Side-chain changes in an antibody Fv against a HEAT repeat protein

A lone tryptophan lay in a largely helical site rich in lysine and glutamate on the target, a HEAT repeat domain-containing protein from the Microgenomates group. All structures and binding effects described here were computed, and none was measured.

Target sequence: MTGEVVESSQLIQALLEAAKKEQWETVDEKLIPQLGEVNSDTAAKELLGYVSDENPNIRDVVATSFAHLRGLNPEIESGVIEAMFKMAKKDKERYPAGRAAAYLLSLEKRPGLEDRVSHALEEFKRKAIQCNWTDDLKGAIPALESILS

Starting Fv: VH: DVQLQESGPSLVKPSQTLSLTCSVTGDSSNIDDLSWIRKFPGNRLEYMGYVDYFGDTYYNPSLKSRISITRDTSKNQYYLDLNSVTTEDTATYYCANDNLQYWGQGTLVTVSA VL: DIVLTQSPATLSVTPGNSVSLSCRASQSIHFNLHWYQQKSHESPRLLIKFAFILESGIPSRFSGSGSGTDFTLSINSVETEDFGMYFCQQSLEDFYTFGGGTKLEIK

Here is the predicted structure of the unmutated complex.
Amino acid sequence: MTGEVVESSQLIQALLEAAKKEQWETVDEKLIPQLGEVNSDTAAKELLGYVSDENPNIRDVVATSFAHLRGLNPEIESGVIEAMFKMAKKDKERYPAGRAAAYLLSLEKRPGLEDRVSHALEEFKRKAIQCNWTDDLKGAIPALESILS
Amino acid sequence: DVQLQESGPSLVKPSQTLSLTCSVTGDSSNIDDLSWIRKFPGNRLEYMGYVDYFGDTYYNPSLKSRISITRDTSKNQYYLDLNSVTTEDTATYYCANDNLQYWGQGTLVTVSA
Amino acid sequence: DIVLTQSPATLSVTPGNSVSLSCRASQSIHFNLHWYQQKSHESPRLLIKFAFILESGIPSRFSGSGSGTDFTLSINSVETEDFGMYFCQQSLEDFYTFGGGTKLEIK
């Protein structure tokens, strides 16, 4: 039945469950790499339902997953971008906020977003300094080192 | 899980300050930002603003500088002050979380001489 | 300011029939549109988030569709507990706005 094609909903639910159980090696080594095999639009739509989940591990893996999706429909991508701006600004937990900031950093040269991304990352840096997040974030999310140094 | 409850006076005179409290009980880990929304007679909803986890505020421009939203984290309480009220501020006032998933029961405030 | 226009203002329906409610945004809000139900003397209740995602605990007869500027809330086989007000809300900007509402009433 399954062969080499993974149903996007089965993969997303496996990611969420592994994150809840803090099985980060499974998330990073087994499940995240499979995001290249699923329909990106379908996966993104499902993940959007969890951007405000009460569990910060869920919000972390959701933001990480968005960073690995390719070829999103522009309307869906806009929804993801807006969710990541909100998470970077408002999330009280360092890892979801940091994952969202890393996502935004990947867009810093996107036409029409440069100023907005620059402002959001400056705000994020202020929050990370105030909350003493910088050492943890540089260790866990290397992409952020350039803006947190 | 989480419960939000508004409290405060039901009658305020014009030109006074309307002051409301939102008390959060239960599992407050789901409350990052606290928003205030009001519903006018005639069923129009207006988003008033929020205070975030860090104490920073964002206000609806139409309320100009009349509005203040504050919090006391030690009491899990959030406060709305609306200055210089008129009869047009008569509404049911709600507090809600950031994504407006959890709402208080609402409290009707009448502004009348 | 993003203006949301709901139509019709009032919709009369016989239970068992299906209905569609419209929300139109003054500019593209992509999928940043949410639907609420409010019955008399109750607080608003979230039904649909991000245009099409059904909130947990909401009956499957509710569904949402649309993107950009045109959005639809559909109720298959309306039940008597469904009568009340329905509002759309946009979250593209931190300054949220609501539509004017559609009253769903028994015919």
């Amino acid at each position: 039945m399954t062969g080499e094609v993974v149903e996007s909903s089965q993969l997303i639910q496996a990611l969420l469950e592994a994150a809840k159980k803090e099985q980060w090696e499974t998330v990073d080594e087994k499940l995240i790499p499979q995001l290249g095999e699923v329909n990106s639009d379908t996966a993104a739509k499902e993940l959007l339902g969890y951007v405000s989940d009460e569990n910060p591990n869920i919000r972390d893996v959701v933001a990480t997953s968005f960073a690995h999706l390719r070829g999103l429909n522009p309307e869906i991508e806009s929804g993801v971008i807006e969710a990541m701006f909100k998470m970077a600004k408002k999330d009280k937990e360092r890892y979801p906020a940091g994952r969202a900031a890393a996502y935004l950093l990947s867009l810093e040269k996107r036409p029409g977003l440069e100023d907005r991304v620059s402002h959001a990352l400056e705000e994020f840096k202020r929050k990370a300094i105030q909350c003493n997040w910088t050492d943890d974030l540089k260790g866990a999310i290397p992409a952020l080192e350039s803006i947190l140094s | 899980d989480v419960q939000l409850q508004e409290s405060g006076p039901s009658l305020v005179k014009p030109s006074q300050t309307l002051s409301l409290t939102c008390s959060v009980t239960g599992d407050s880990s789901n409350i990052d930002d606290l928003s205030w929304i009001r519903k006018f007679p005639g069923n129009r909803l207006e988003y008033m603003g929020y205070v975030d986890y860090f104490g920073d505020t964002y206000y609806n421009p139409s309320l100009k500088s009349r509005i203040s939203i504050t919090r006391d984290t030690s009491k899990n309480q959030y406060y709305l002050d609306l200055n210089s009220v008129t009869t047009e501020d008569t509404a049911t006032y709600y507090c809600a979380n950031d994504n407006l998933q959890y709402w208080g029961q609402g409290t009707l405030v009448t502004v009348s001489a | 300011d993003i203006v949301l226009t709901q139509s019709p203002a009032t919709l009369s329906v016989t239970p068992g029939n299906s209905v569609s409610l419209s929300c139109r945004a003054s500019q593209s809000i992509h999928f940043n549109l949410h639907w609420y139900q409010q019955k008399s003397h109750e607080s608003p209740r979230l039904l649909i988030k991000f245009a099409f995602i059904l909130e947990s605990g909401i009956p499957s007869r509710f569904s949402g569709s649309g993107s950009g500027t045109d959005f639809t809330l559909s109720i298959n086989s309306v039940e008597t507990e469904d009568f009340g007000m329905y509002f759309c809300q946009q979250s593209l900007e931190d300054f949220y706005t609501f539509g004017g509402g559609t009253k769903l009433e028994i015919k």

Numbering runs sequentially along each chain. Binder residues are marked VH or VL, and unmarked residues belong to the target. Each variant was made from the baseline, the best design up to that point.

1. VH Y50F (CDR-H2), VH N99S (CDR-H3) and VL F52L (CDR-L2) replaced residues that, respectively, rested on Lys90, grazed Ser52 and lay against Lys45. Together they were predicted to make the Fv bind far worse. The complex could not be modelled reliably, so no contacts explained the loss.

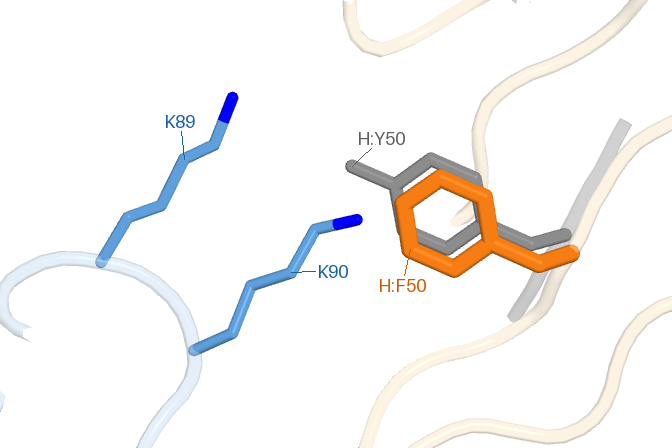
VH Y50F near Lys89 and Lys90, with the old side chain gray, the new one orange and target residues blue. In every panel, a dashed line is a polar contact in that particular model; only those that persist from model to model count as bonds in the text.

2. VH D32N (CDR-H1) neutralized an aspartate salt-bridged to Lys92, and VL H30Y (CDR-L1) replaced a histidine hydrogen-bonded to Glu75 and Ser78. The modelled interaction was favoured, and this variant became the baseline. VH Asn32 bonded to the Lys92 backbone, while VL Tyr30 leaned on Ser78. New hydrogen bonds from VH Asn99 to Lys90 and VL Ser67 to Glu75 may have offset salt bridges lost by VH Asp98.

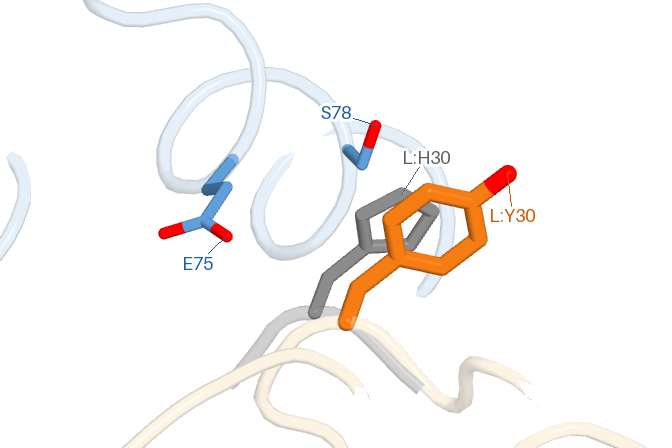
VL H30Y beside Glu75 and Ser78.

3. VH N32G removed the asparagine bonded to the Lys92 backbone, and VH Y102W (CDR-H3) enlarged a ring that just reached Glu54. Predicted affinity fell. VH Trp102 settled against Glu54, but VH Gly32 hardly met Lys92 and VH Asn99 released Lys90. The lost hydrogen bonds probably outweighed the added packing.

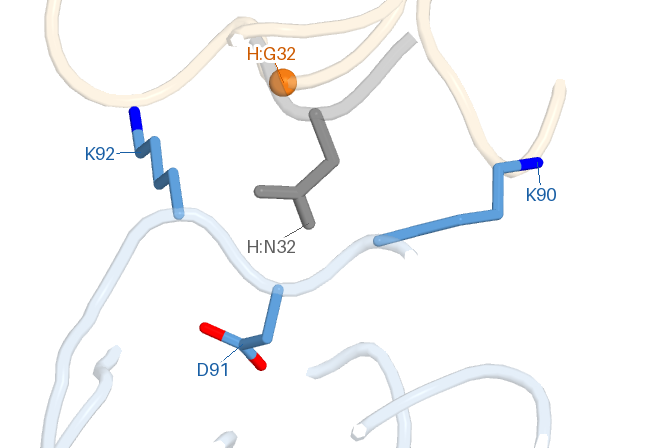
VH N32G with Lys90, Asp91 and Lys92.

4. VH D56Y (CDR-H2) replaced the salt-bridge partner of Lys127, and VL I53W (CDR-L2) an isoleucine lying on Leu48 and Gly49. Of the two designs, the baseline was the better predicted binder. VH Tyr56 met Lys89, and VL Trp53 covered Glu46, Gly49 and Tyr50. The extra aromatic surface apparently did not repay the lost charge pair.

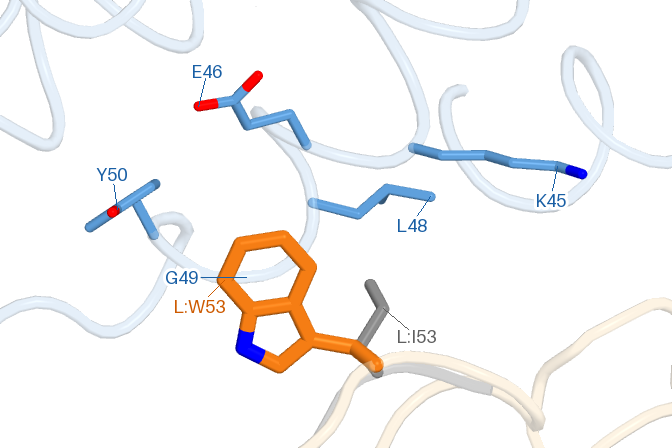
VL I53W with Glu46, Leu48, Gly49 and Tyr50 of the target.

5. VH Y50I replaced a tyrosine that bonded to Lys89 and rested on Lys90, while VL L92N (CDR-L3) replaced a leucine touching Glu82. The pair made computed binding far worse. No dependable placement of the Fv emerged, leaving the cause unresolved.

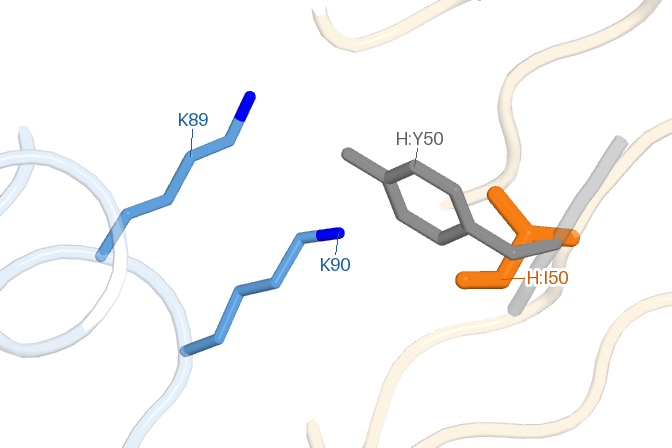
VH Y50I near Lys89 and Lys90.

6. VH Y50L altered the same tyrosine by Lys89 and Lys90, and VL Y30H restored histidine where tyrosine had leaned on Ser78. The predicted interaction was disfavoured. VH Leu50 scarcely reached Lys90. VL His30 regained its bonds to Glu75 and Ser78, but VL Ser67 lost its own to Glu75. Either change could have been responsible.

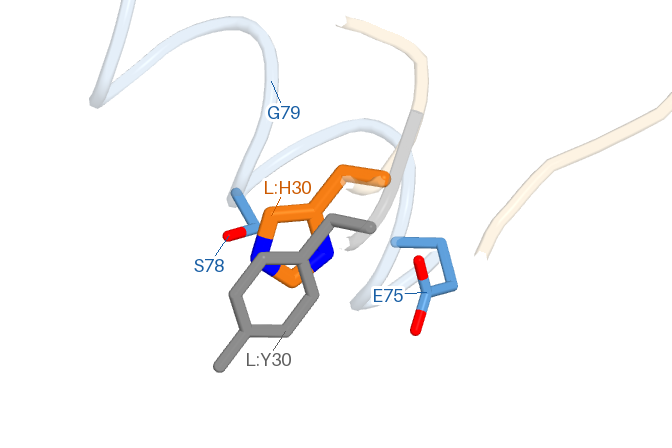
VL Y30H beside Glu75, Ser78 and Gly79.

7. VH S28K and VH I31L changed CDR-H1 residues, the first without lasting contact and the second brushing Lys92, while VL L92V shortened the leucine on Glu82. Computed affinity dropped. VH Lys28 made a backbone hydrogen bond with Lys92, which VH Leu31 still only brushed. VL Val92 nearly lost Glu82, and VH Phe54 left Asp91 and Trp133, suggesting that looser packing was the cost.

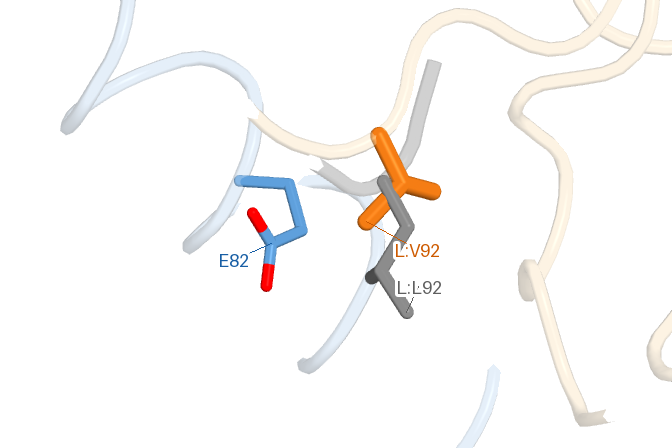
VL L92V next to Glu82.

8. VH Y50S alone removed the tyrosine that engaged Lys89 and Lys90. The variant was the better predicted binder and became the baseline. VH Ser50 made no lasting contact and hydrogen bonds were lost elsewhere, but VH Tyr58 now lay against both lysines. A small residue may have given that ring room which phenylalanine, isoleucine and leucine did not, although those had been tried only alongside other changes.

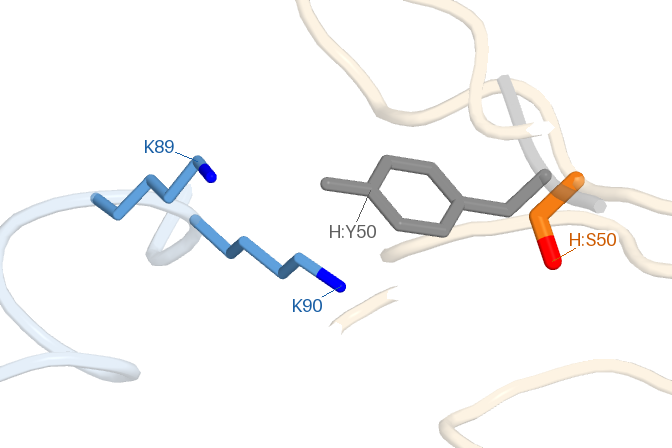
VH Y50S near Lys89 and Lys90.

9. VH F54I (CDR-H2) replaced a ring set among Lys90, Asp91, Lys127, Cys131 and Trp133. It came with VL K49R, at a framework lysine bonded to the Gly49 backbone, and VL D94W (CDR-L3), at an aspartate paired with Lys89. These changes were predicted to weaken binding greatly. VH Ile54 kept only Lys127, and the other new side chains merely skimmed the target. Lost packing and broken salt bridges, including that of VH Asp56, probably both contributed.

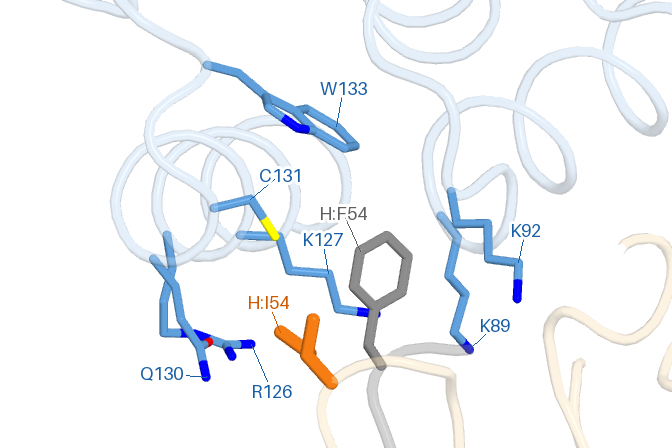
VH F54I with Lys127, Cys131 and Trp133.

10. VH F54I and VL K49R again replaced the ring by Trp133 and the lysine on Gly49, now with VL Y30W at the Ser78 contact. The modelled interaction was strongly disfavoured. VL Arg49 and VL Trp30 preserved their predecessors' contacts, whereas VH Ile54 reached only Lys127 and Gln130. Loss of the ring was the likeliest cause, though it was never isolated.

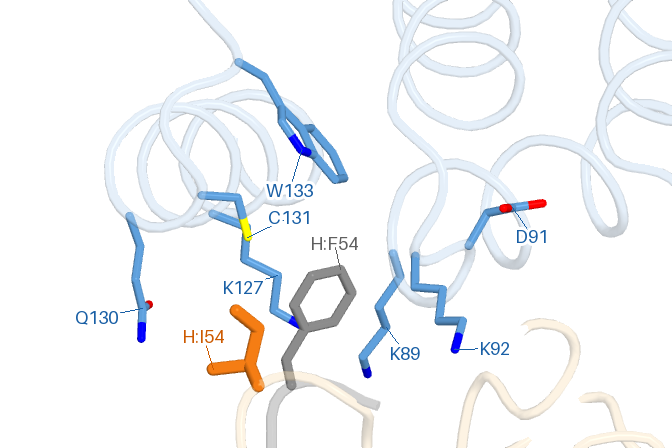
VH F54I with Lys127, Gln130, Cys131 and Trp133.

11. VH Q101K (CDR-H3) changed a residue with no persistent contact, and VL S91D (CDR-L3) one with a backbone hydrogen bond to Lys86. Predicted affinity rose, and both changes were kept. VL Asp91 retained that bond and added a salt bridge to Lys86, while VH Lys101 found no steady partner. The new charge pair seemed the more plausible source of the gain.

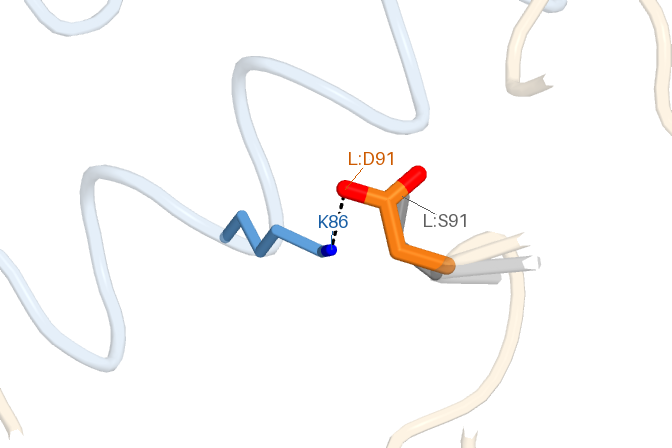
VL S91D beside Lys86.

12. VL F50S (CDR-L2) removed a ring lying on Leu48 and Val51, and VL L92R replaced the leucine against Glu82. The baseline was the better binder in the model. VL Ser50 only grazed Leu48, and VL Arg92 paired with Glu82 but approached Arg116. Lost hydrophobic contact and like-charge repulsion may have outweighed the new salt bridge.

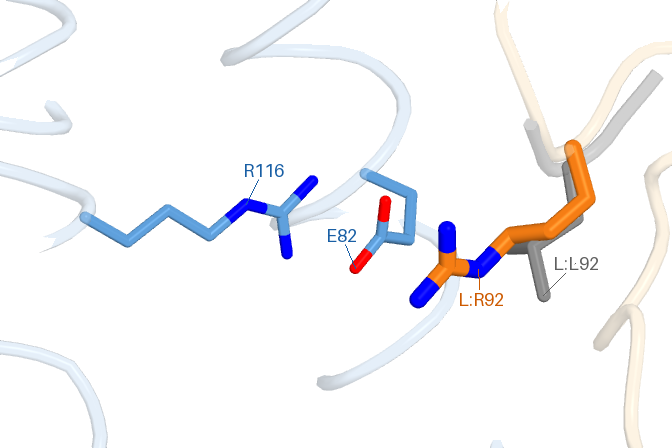
VL L92R with Glu82 and Arg116.

13. VH N30T (CDR-H1) changed a residue with a backbone bond to Lys92, VH G55E (CDR-H2) one without stable contact, and VL I53S the isoleucine on Leu48 and Gly49. The set improved predicted binding and was carried forward. VH Thr30 met Glu54, VH Glu55 stayed unengaged, and VL Ser53 just brushed Gly49. The benefit may have been indirect, since VH Asp33 paired with Lys90, and VH Asn32 and VH Asn99 bonded to the backbones of Lys92 and Ser52, respectively.

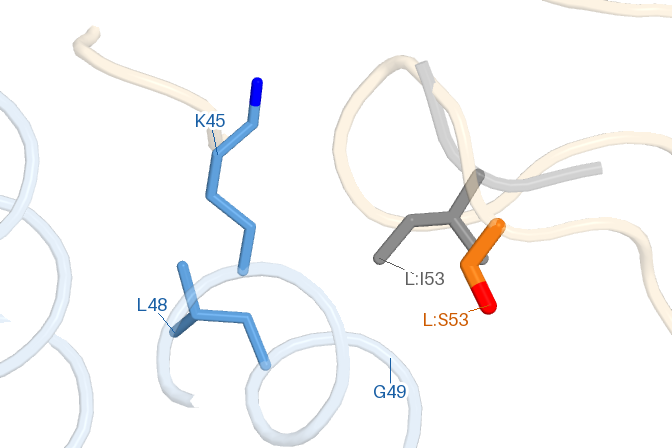
VL I53S near Lys45, Leu48 and Gly49.

14. VH T30H replaced the threonine on Glu54, and VH F54W enlarged the ring between the Lys90 to Lys92 stretch and Lys127, Cys131 and Trp133. The computed interaction was essentially unaffected, so the baseline stood. VH His30 still met Glu54. VH Trp54 kept much of the packing and bonded to the Lys89 and Lys90 backbones, suggesting that either ring suited this position.

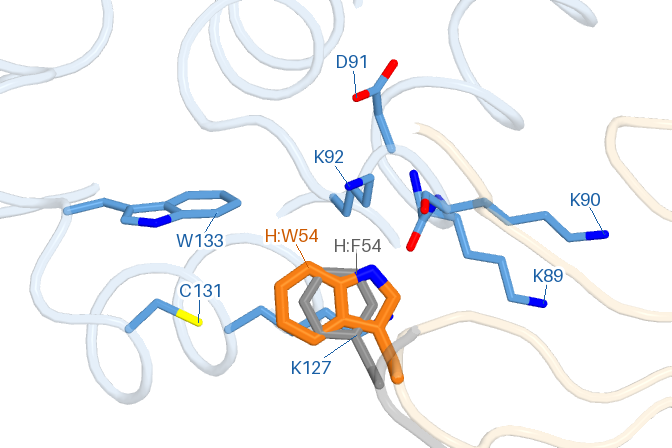
VH F54W with Lys89, Lys90, Lys127, Cys131 and Trp133.

15. VH N32R replaced an asparagine bonded to the Lys90 and Lys92 backbones, and VL F50Y added a hydroxyl to the ring on Leu48 and Val51. Predicted affinity stayed about level, and neither change was kept. VL Tyr50 held the same contacts, while VH Arg32 lay against Lys90, perhaps compensating for the lost hydrogen bonds.

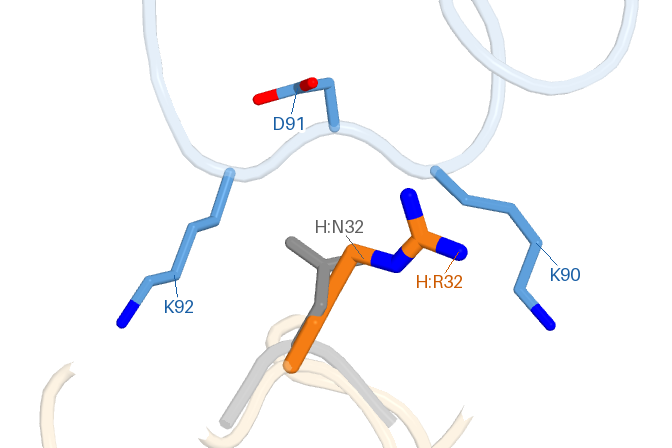
VH N32R with Lys90, Asp91 and Lys92.

Variant 13 was the best overall, with a confidently modelled interface and far better predicted binding than the start. It carried VH N30T, D32N, Y50S, G55E and Q101K, together with VL H30Y, I53S and S91D.

Final Fv: VH: DVQLQESGPSLVKPSQTLSLTCSVTGDSSTINDLSWIRKFPGNRLEYMGSVDYFEDTYYNPSLKSRISITRDTSKNQYYLDLNSVTTEDTATYYCANDNLKYWGQGTLVTVSA VL: DIVLTQSPATLSVTPGNSVSLSCRASQSIYFNLHWYQQKSHESPRLLIKFAFSLESGIPSRFSGSGSGTDFTLSINSVETEDFGMYFCQQDLEDFYTFGGGTKLEIK

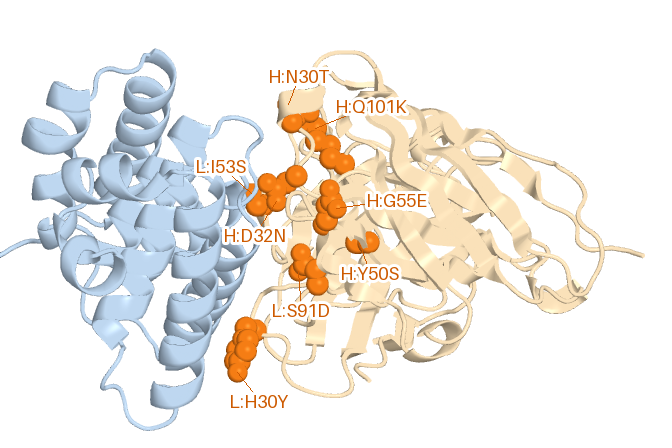
The whole final complex, with the target pale blue, the binder pale orange and side chains that differ from the start as orange spheres.

The predictions favoured aromatic packing supported by acids facing the target's lysines. Phenylalanine or tryptophan suited VH 54, beside Cys131 and Trp133, and phenylalanine or tyrosine suited VL 50, over Leu48 and Val51. The best design also placed tyrosine at VL 30 by Ser78, leucine at VL 92 against Glu82, and asparagine at VH 32 to bond with the target backbone. Aspartates at VH 33, VH 56, VL 91 and VL 94 paired with Lys90, Lys127, Lys86 and Lys89, respectively, and VH Lys101 ultimately paired with Glu54. Serine at VH 50, the only change tested alone, was preferred to tyrosine.

The predictions argued against stripping the rings from VH 54 or VL 50, trading salt-bridging aspartates for bulky aromatics, placing glycine at VH 32, and replacing VL Leu92 with asparagine, valine or arginine. Each of these cautions rested on variants with more than one change.